Our target is a DUF971 domain-containing protein from Planctomycetota: MTPSRLVGTADGLTLEWPDGQRGTVTWKTLRDRCPCAVCRVARAETTPLPDLPVLSLAEARPLRATAMNPVGNYAYQVDFNDGHRSGIFPFDLLRQLSVPSVG

We start from this antibody Fv: VH: EVQLVESGGGVVQPGRSLRLSCAASGFPFHNYNMHWVRQAPGKGPEWVAVIKVIFEEEHSADSVKGRFTISRDNSFNTLYLQMNSLGPEDTAVYYCARAVMLVSFDGPGYILDFWGQGTLVTVSS VL: QSVLTQPPSVSGAPGQRVTISCTGSSSNIGARNSVHWYQQLPGRAPKLLIFDNNERPSGVPDRFSGSKSGTSASLAITGLQTEDEAYYYCQSELNSDGAVVFGGGTKVTVL

The two are predicted to dock like this:
Amino acid sequence: MTPSRLVGTADGLTLEWPDGQRGTVTWKTLRDRCPCAVCRVARAETTPLPDLPVLSLAEARPLRATAMNPVGNYAYQVDFNDGHRSGIFPFDLLRQLSVPSVG
Amino acid sequence: EVQLVESGGGVVQPGRSLRLSCAASGFPFHNYNMHWVRQAPGKGPEWVAVIKVIFEEEHSADSVKGRFTISRDNSFNTLYLQMNSLGPEDTAVYYCARAVMLVSFDGPGYILDFWGQGTLVTVSS
Amino acid sequence: QSVLTQPPSVSGAPGQRVTISCTGSSSNIGARNSVHWYQQLPGRAPKLLIFDNNERPSGVPDRFSGSKSGTSASLAITGLQTEDEAYYYCQSELNSDGAVVFGGGTKVTVL
Repeated sequence: MTPSRLVGTADGLTLEWPDGQRGTVTWKTLRDRCPCAVCRVARAETTPLPDLPVLSLAEARPLRATAMNPVGNYAYQVDFNDGHRSGIFPFDLLRQLSVPSVG
Repeated sequence: EVQLVESGGGVVQPGRSLRLSCAASGFPFHNYNMHWVRQAPGKGPEWVAVIKVIFEEEHSADSVKGRFTISRDNSFNTLYLQMNSLGPEDTAVYYCARAVMLVSFDGPGYILDFWGQGTLVTVSS
Repeated sequence: QSVLTQPPSVSGAPGQRVTISCTGSSSNIGARNSVHWYQQLPGRAPKLLIFDNNERPSGVPDRFSGSKSGTSASLAITGLQTEDEAYYYCQSELNSDGAVVFGGGTKVTVL
């Protein structure tokens, strides 16, 4: 099922679906749940993925996506501002990770 | 059916500006990265610019950087190319094209799976 | 000259096999697993013919095939037909940001 609308904000991604469902997912959730091979291996070793390194509060920047690329007709590839670009998020994963909103 | 229809081409003098439009229908336009590609008479295609989904990140060829601006309006399913400071080297048929990214072993593959029929831009005095 | 190089023309009689080369470098074709091909009939826009080196979109006959080796790719047309007379362009990626590059094109003439 292809999303009917997507809105990227500073905090995350808002999705609407053809069946009328709406939901949101934060960029941090997407980054923490990135399905790429490196990230899957890190989670499977029972060690939580570390948060991004924190500099000073003035130098820290919130995690966010900087681009999304449709892959075929089934997924989006997401570029994150930490340089991570290997995550390919199928539409059903995006729906699974999103928190439903009351319409 | 998928349709891409370019318009706004014509004859202009060097140094002038022109704005091209591409009307899209038959597919969820907001979910596709979109390109402009041009083809000078007797030459192969030359990539001009891309605009991406969601954040509308833009990239353009060095030959047009600073002069051409790609944009999109997802409410009207329309892609644009603003062309400033036109010269004779910009004379070409301008196509809009829909892009699909493929997963590749060594990185992403980008294909232009549907092209419009093009609009002719002629820059001459 | 970081572009893709194709011969300007090839020709063959009906029923024959022709091949079209696409020569790049270690920085484009050699760095990537994907070369794509487009057919441009006279007076028309290019159409996708082969993608991802050797995959055919629906509706493209199996007499069209592609291959890639090292820094070069090849398009083969077997059983050449008069309607195959067209220009053929190879295409690869310039970078990971969506930029692409095309070859200069090869005119196929059916004798």

Let's look at the site, which is mostly strands and loops. VH covers a largely nonpolar stretch around target Leu6, Met68 and Pro70 and hydrogen-bonds to target Asn69, while VL reaches target Arg85. From here on, binder residues carry a VH or VL label and unlabelled residues belong to the target, with each chain numbered sequentially. However plausible they look, all the structures and binding effects here are computed, not measured. Each design is made from, and compared with, the best so far, which we call the parent.

## Design 1

We begin with VH K52I/VL D97E, which scores below the starting antibody. In that parent, VH Lys52 hydrogen-bonds to Asn69 and VL Asp97 forms a salt bridge with Arg85. Isoleucine cannot make that hydrogen bond, and glutamate keeps the charge but holds it farther out. Either could matter, but the new complex is too uncertain to tell us.

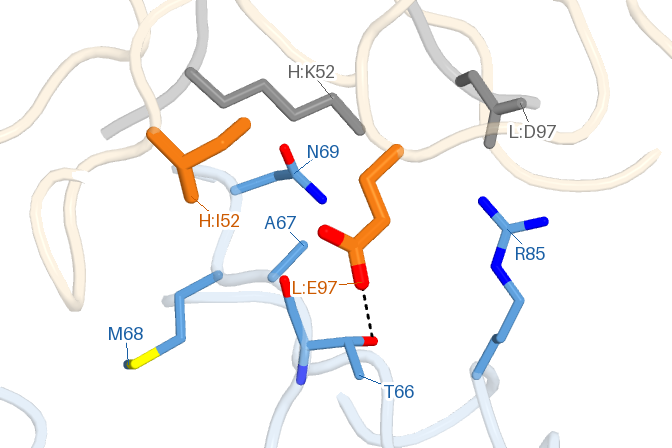
VH K52I/VL D97E near Asn69 and Arg85, with old side chains in gray, new ones in orange and target residues in blue. Here and below, any dashes link polar atoms that lie close in one sampled model; only those that persist from model to model count as bonds in the text.

## Design 2

VH N33M/K52Y/F55L is predicted to bind worse. The parent's VH Asn33 and VH Lys52 both hydrogen-bond to Asn69, and VH Phe55 lies against Gly8, Trp27 and Ala65 through Ala67. We get no reliable placement for the variant, so disturbed bonding to Asn69 is only one possible cause. We keep the starting antibody.

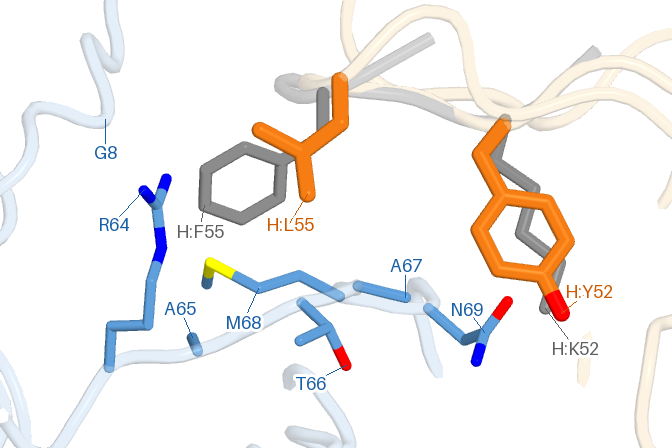
VH K52Y/F55L laid onto the parent's pose, near Gly8 and Arg64 through Asn69.

## Design 3

VH Y32W/V53F/F55L outperforms the parent in silico by a wide margin. Where VH Tyr32 only grazes Pro70, the broader ring of VH Trp32 rests against it. VH Val53 also touches Pro70, but its replacement, VH Phe53, reaches Leu6, Met68 and Tyr76. VH Leu55 gives up the old phenylalanine's packing and just skims Arg64, Ala65 and Thr66.

The neighbours adjust too. VH Asn31 trades hydrogen bonds with the Pro3 backbone and Tyr76 for one with the Leu6 backbone, and settles against Arg5 and Leu6, while VH Ile54 loses its Leu6 contact. Fuller coverage of nonpolar surface by the two larger side chains plausibly drives the gain, though no change is isolated. All three go into the new parent.

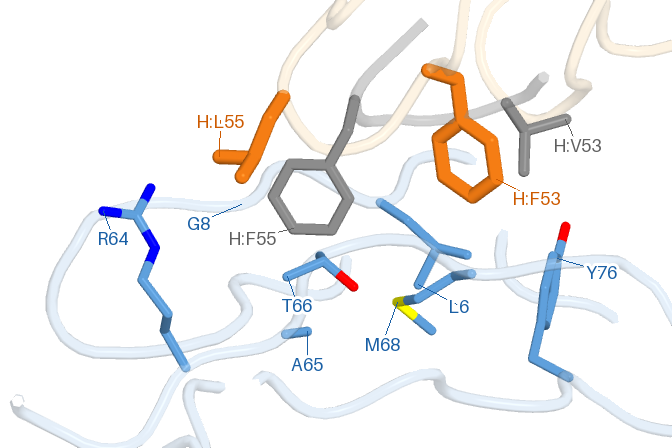
VH V53F/F55L with Leu6, Met68, Tyr76 and Arg64 through Thr66.

## Design 4

With VH L55I/VL S96D, we expect a much weaker binder. In the parent, VH Leu55 brushes Arg64 through Thr66, and VL Ser96 sits against Arg85. You might think an aspartate would suit that arginine, and swapping leucine for isoleucine looks mild. The old contacts don't explain so large a drop, and the new ones cannot be assigned reliably.

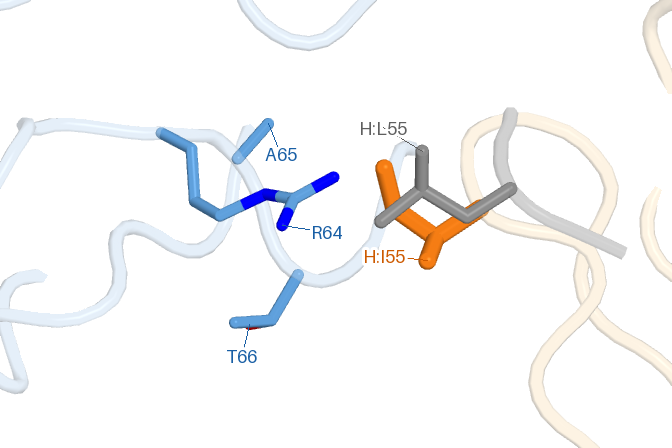
VH L55I beside Arg64, Ala65 and Thr66.

## Design 5

Next comes VH F53V/E56G, and it scores far below the parent. VH Val53 keeps contact with Met68 and Tyr76 and picks up Pro70, but loses the phenylalanine's reach to Leu6. VH Asn31 also lets go of Arg5 and Leu6 and returns to its original partners, while VH His30 gains packing against Ser4.

VH position 56 makes no lasting contact as either residue. That points toward VH Phe53 as an important part of the earlier gain, although glycine could also loosen the loop.

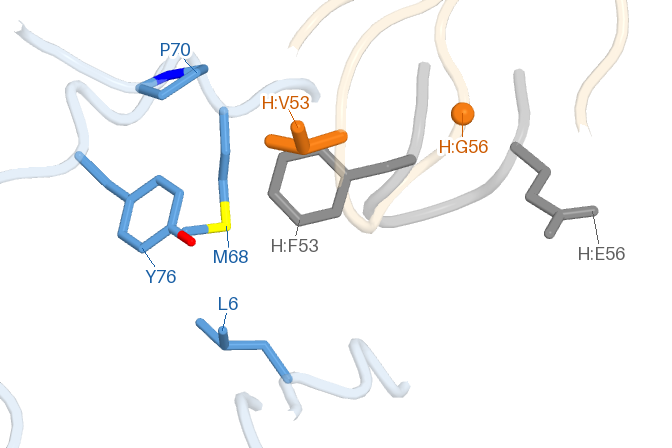
VH F53V/E56G with Leu6, Met68, Pro70 and Tyr76.

## Design 6

VH V103G/VL R32G is predicted to bind better. VH Val103 lightly touches Val71, Tyr74 and Ile88, and the glycine retains only a glancing contact with Val71. VL position 32 has no stable contact before or after, and VL Ser96 loses its packing against Arg85.

So the contacts offer no clear explanation. Perhaps smaller side chains let the loops settle more comfortably. We carry both changes forward, alongside those from design 3.

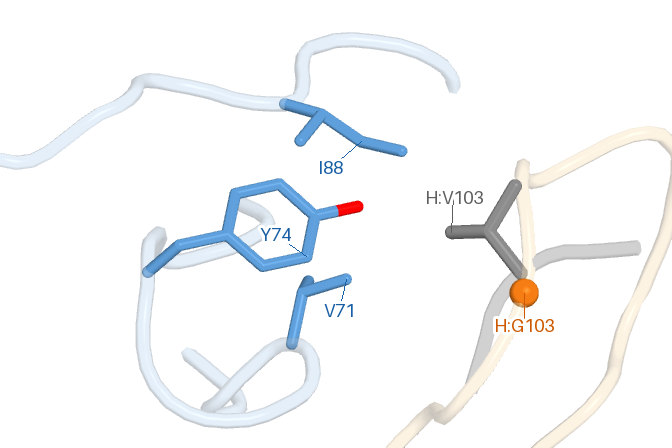
VH V103G near Val71, Tyr74 and Ile88.

## Design 7

VH N31I/I54F badly underperforms this new parent in silico, and its binding geometry is unresolved. Consider what is being replaced. VH Asn31 hydrogen-bonds to the backbone of Ser4 and Leu6, and VH Ile54 now nestles among Leu6, Val7, Gly8, Trp27, Ala67 and Met68. The first change removes a polar amide, and the second may overfill a snug pocket.

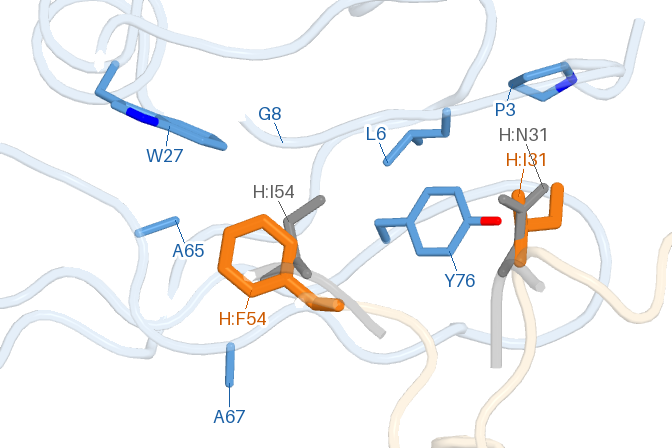
VH N31I/I54F among Pro3, Leu6, Gly8, Trp27 and Tyr76.

## Design 8

For VH N31R/I54F/F105L, the prediction is much worse binding. VH Phe105 has no persistent target contact in the parent, so suspicion falls on the same two positions as before. Arginine can donate hydrogen bonds, but may be too long to stand in for asparagine against the backbone. Without a dependable structure, that remains an inference.

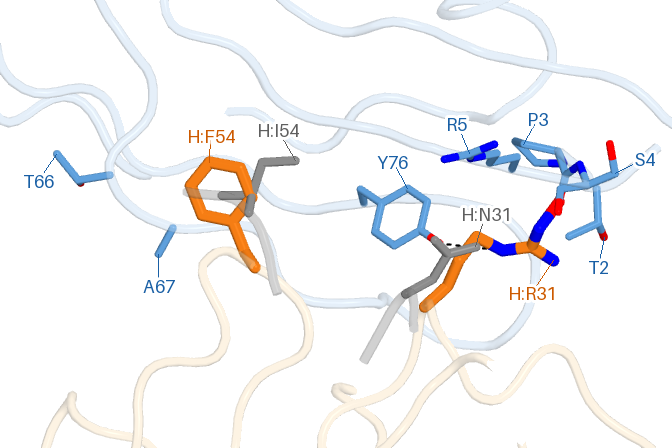
VH N31R/I54F with Thr2 through Arg5, Thr66, Ala67 and Tyr76.

## Design 9

Now take VH W32D/VL E93L, which scores far below the parent. There, VH Trp32 covers Pro70 and VL Glu93 forms a salt bridge with Arg85. The variant cannot be placed with confidence, but both changes look chemically mismatched: a small charged group replaces the ring facing proline, and a hydrocarbon replaces the acid facing arginine.

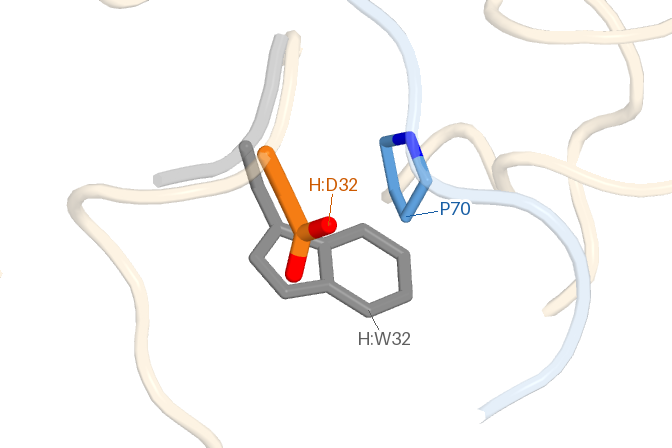
VH W32D beside Pro70, overlaid on the parent's pose.

## Design 10

VH K52Y/I54N/F105Q is expected to be a far weaker binder. In this parent, VH Lys52 leans on Ala67, VH Ile54 fills its pocket, and VH Phe105 has no steady partner. The new contacts are uncertain. Burying a polar asparagine among nonpolar residues is a likely cost, though the bulky tyrosine may contribute.

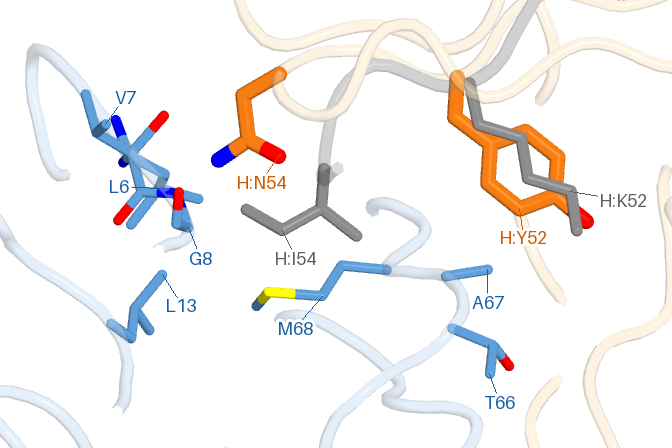
VH K52Y/I54N on the parent's pose, near Leu6 through Gly8, Leu13, Ala67 and Met68.

## Design 11

VH I54A/VH G103L/VL S96A underperforms heavily in silico, leaving no trustworthy picture of the complex. Alanine would probably leave much of the VH Ile54 pocket empty. VH Gly103 only grazes Val71, and VL Ser96 only grazes Asp79 and Arg85, but we can't dismiss those changes, especially as leucine restores bulk that design 6 removes.

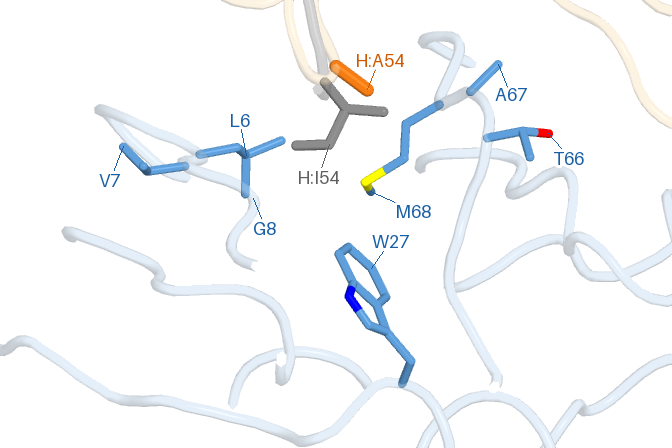
VH I54A superimposed on the parent's pose, with Leu6, Val7, Gly8, Trp27 and Met68.

## Design 12

VH N31R/N33F/F53W is predicted to bind far worse. Besides replacing VH Asn31, it removes VH Asn33, which hydrogen-bonds to Asn69 and the Met68 backbone. A phenylalanine side chain cannot make such bonds, and tryptophan may be too large for the space VH Phe53 occupies. All three residues grow, so crowding is plausible, but we have no firm structure to check.

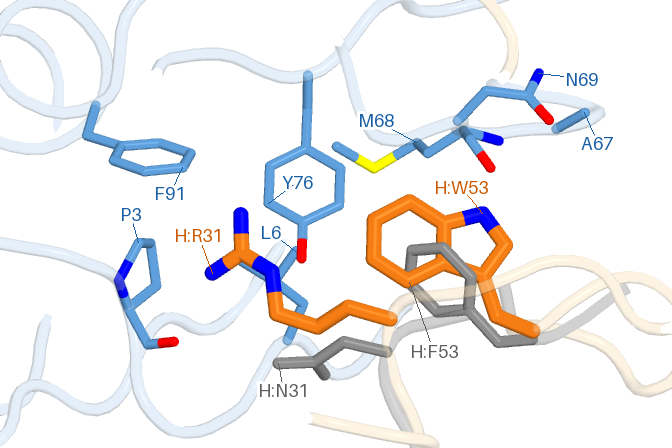
VH N31R/F53W placed on the parent's pose, near Pro3, Leu6, Met68, Tyr76 and Phe91.

## Design 13

With VH N31S/F53Q, the design scores far below the parent. Serine may be too short to reproduce the backbone hydrogen bonds of VH Asn31. Glutamine offers Leu6, Met68 and Tyr76 a flexible polar group in place of a flat nonpolar ring. The modelled arrangement is too doubtful to separate these effects.

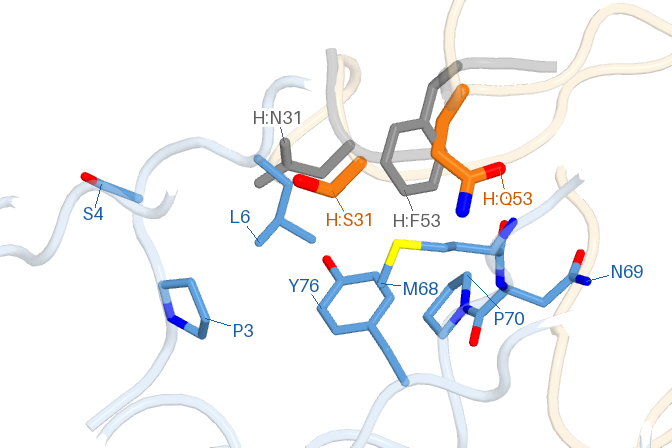
VH N31S/F53Q mapped onto the parent's pose, with Ser4, Leu6, Met68 and Tyr76.

## Design 14

We expect a much weaker binder from VH I54H/L102T, whose position on the target is unclear. The parent's VH Leu102 makes only faint contact with Gly72, whereas VH Ile54 is well surrounded. The likelier problem is therefore histidine, whose flat polar ring differs from isoleucine in both shape and chemistry.

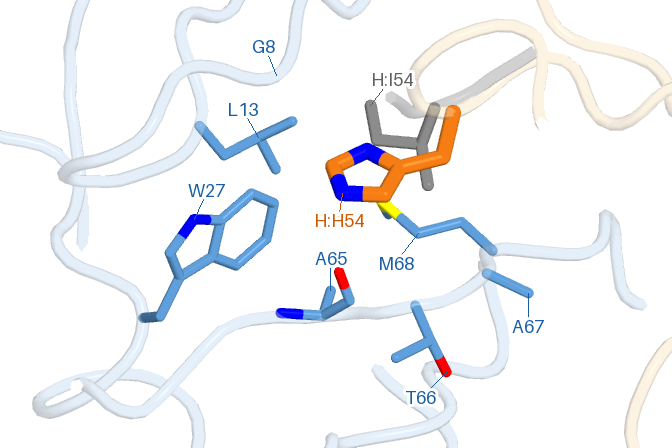
VH I54H on the parent's pose, among Gly8, Leu13, Trp27 and Ala65 through Met68.

## Design 15

VH F53L/L102I falls far below the parent in silico. Both changes keep nonpolar character, so that alone seems insufficient. Leucine may not span Leu6, Met68 and Tyr76 as VH Phe53 does, and altered branching beside Gly72 could disturb the loop carrying VH position 102. We have no reliable new contacts to decide between them.

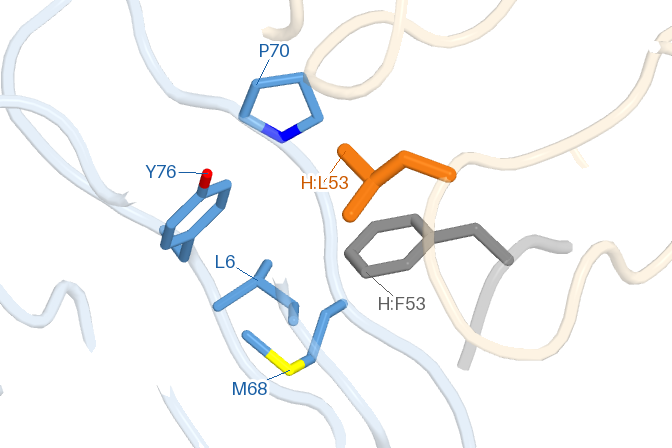
VH F53L with Leu6, Met68, Pro70 and Tyr76.

## What this target wants

The best overall is design 6, which carries VH Y32W/V53F/F55L/V103G and VL R32G and is predicted to bind far better than the start.

Here is its sequence: VH: EVQLVESGGGVVQPGRSLRLSCAASGFPFHNWNMHWVRQAPGKGPEWVAVIKFILEEEHSADSVKGRFTISRDNSFNTLYLQMNSLGPEDTAVYYCARAVMLGSFDGPGYILDFWGQGTLVTVSS VL: QSVLTQPPSVSGAPGQRVTISCTGSSSNIGAGNSVHWYQQLPGRAPKLLIFDNNERPSGVPDRFSGSKSGTSASLAITGLQTEDEAYYYCQSELNSDGAVVFGGGTKVTVL

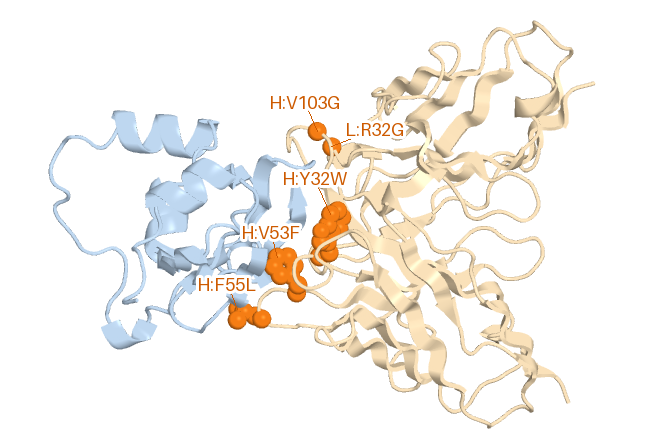
The whole final complex, with the target in pale blue, the binder in pale orange and side chains that differ from the start as orange spheres.

So what do the predictions favor? First, they favor a closely fitted nonpolar core: a broad aromatic, VH Trp32, on Pro70; a phenyl ring, VH Phe53, across Leu6, Met68 and Tyr76; and a branched aliphatic, VH Ile54, in the pocket by Gly8 and Trp27.

Second, they favor compact polar groups around that core, with VH Asn31 bonding to the Ser4 and Leu6 backbone and VH Asn33 to Asn69 and the Met68 backbone. An acid, VL Glu93, pairs with Arg85. The model also has VH His30 bonding to the Ser4 backbone, VH Met101 pairing backbone to backbone with Pro70 and Gly72, and VH Tyr110 bonding to Asn69, Gln77 and Asp79, though no design tests these three.

Finally, the predictions favor keeping the glycines at VH 103 and VL 32. They argue against resizing VH Phe53 or VH Ile54, making the core polar, or replacing the two asparagines. Because every design combines changes, take these as patterns across designs, with each residue's own share still uncertain.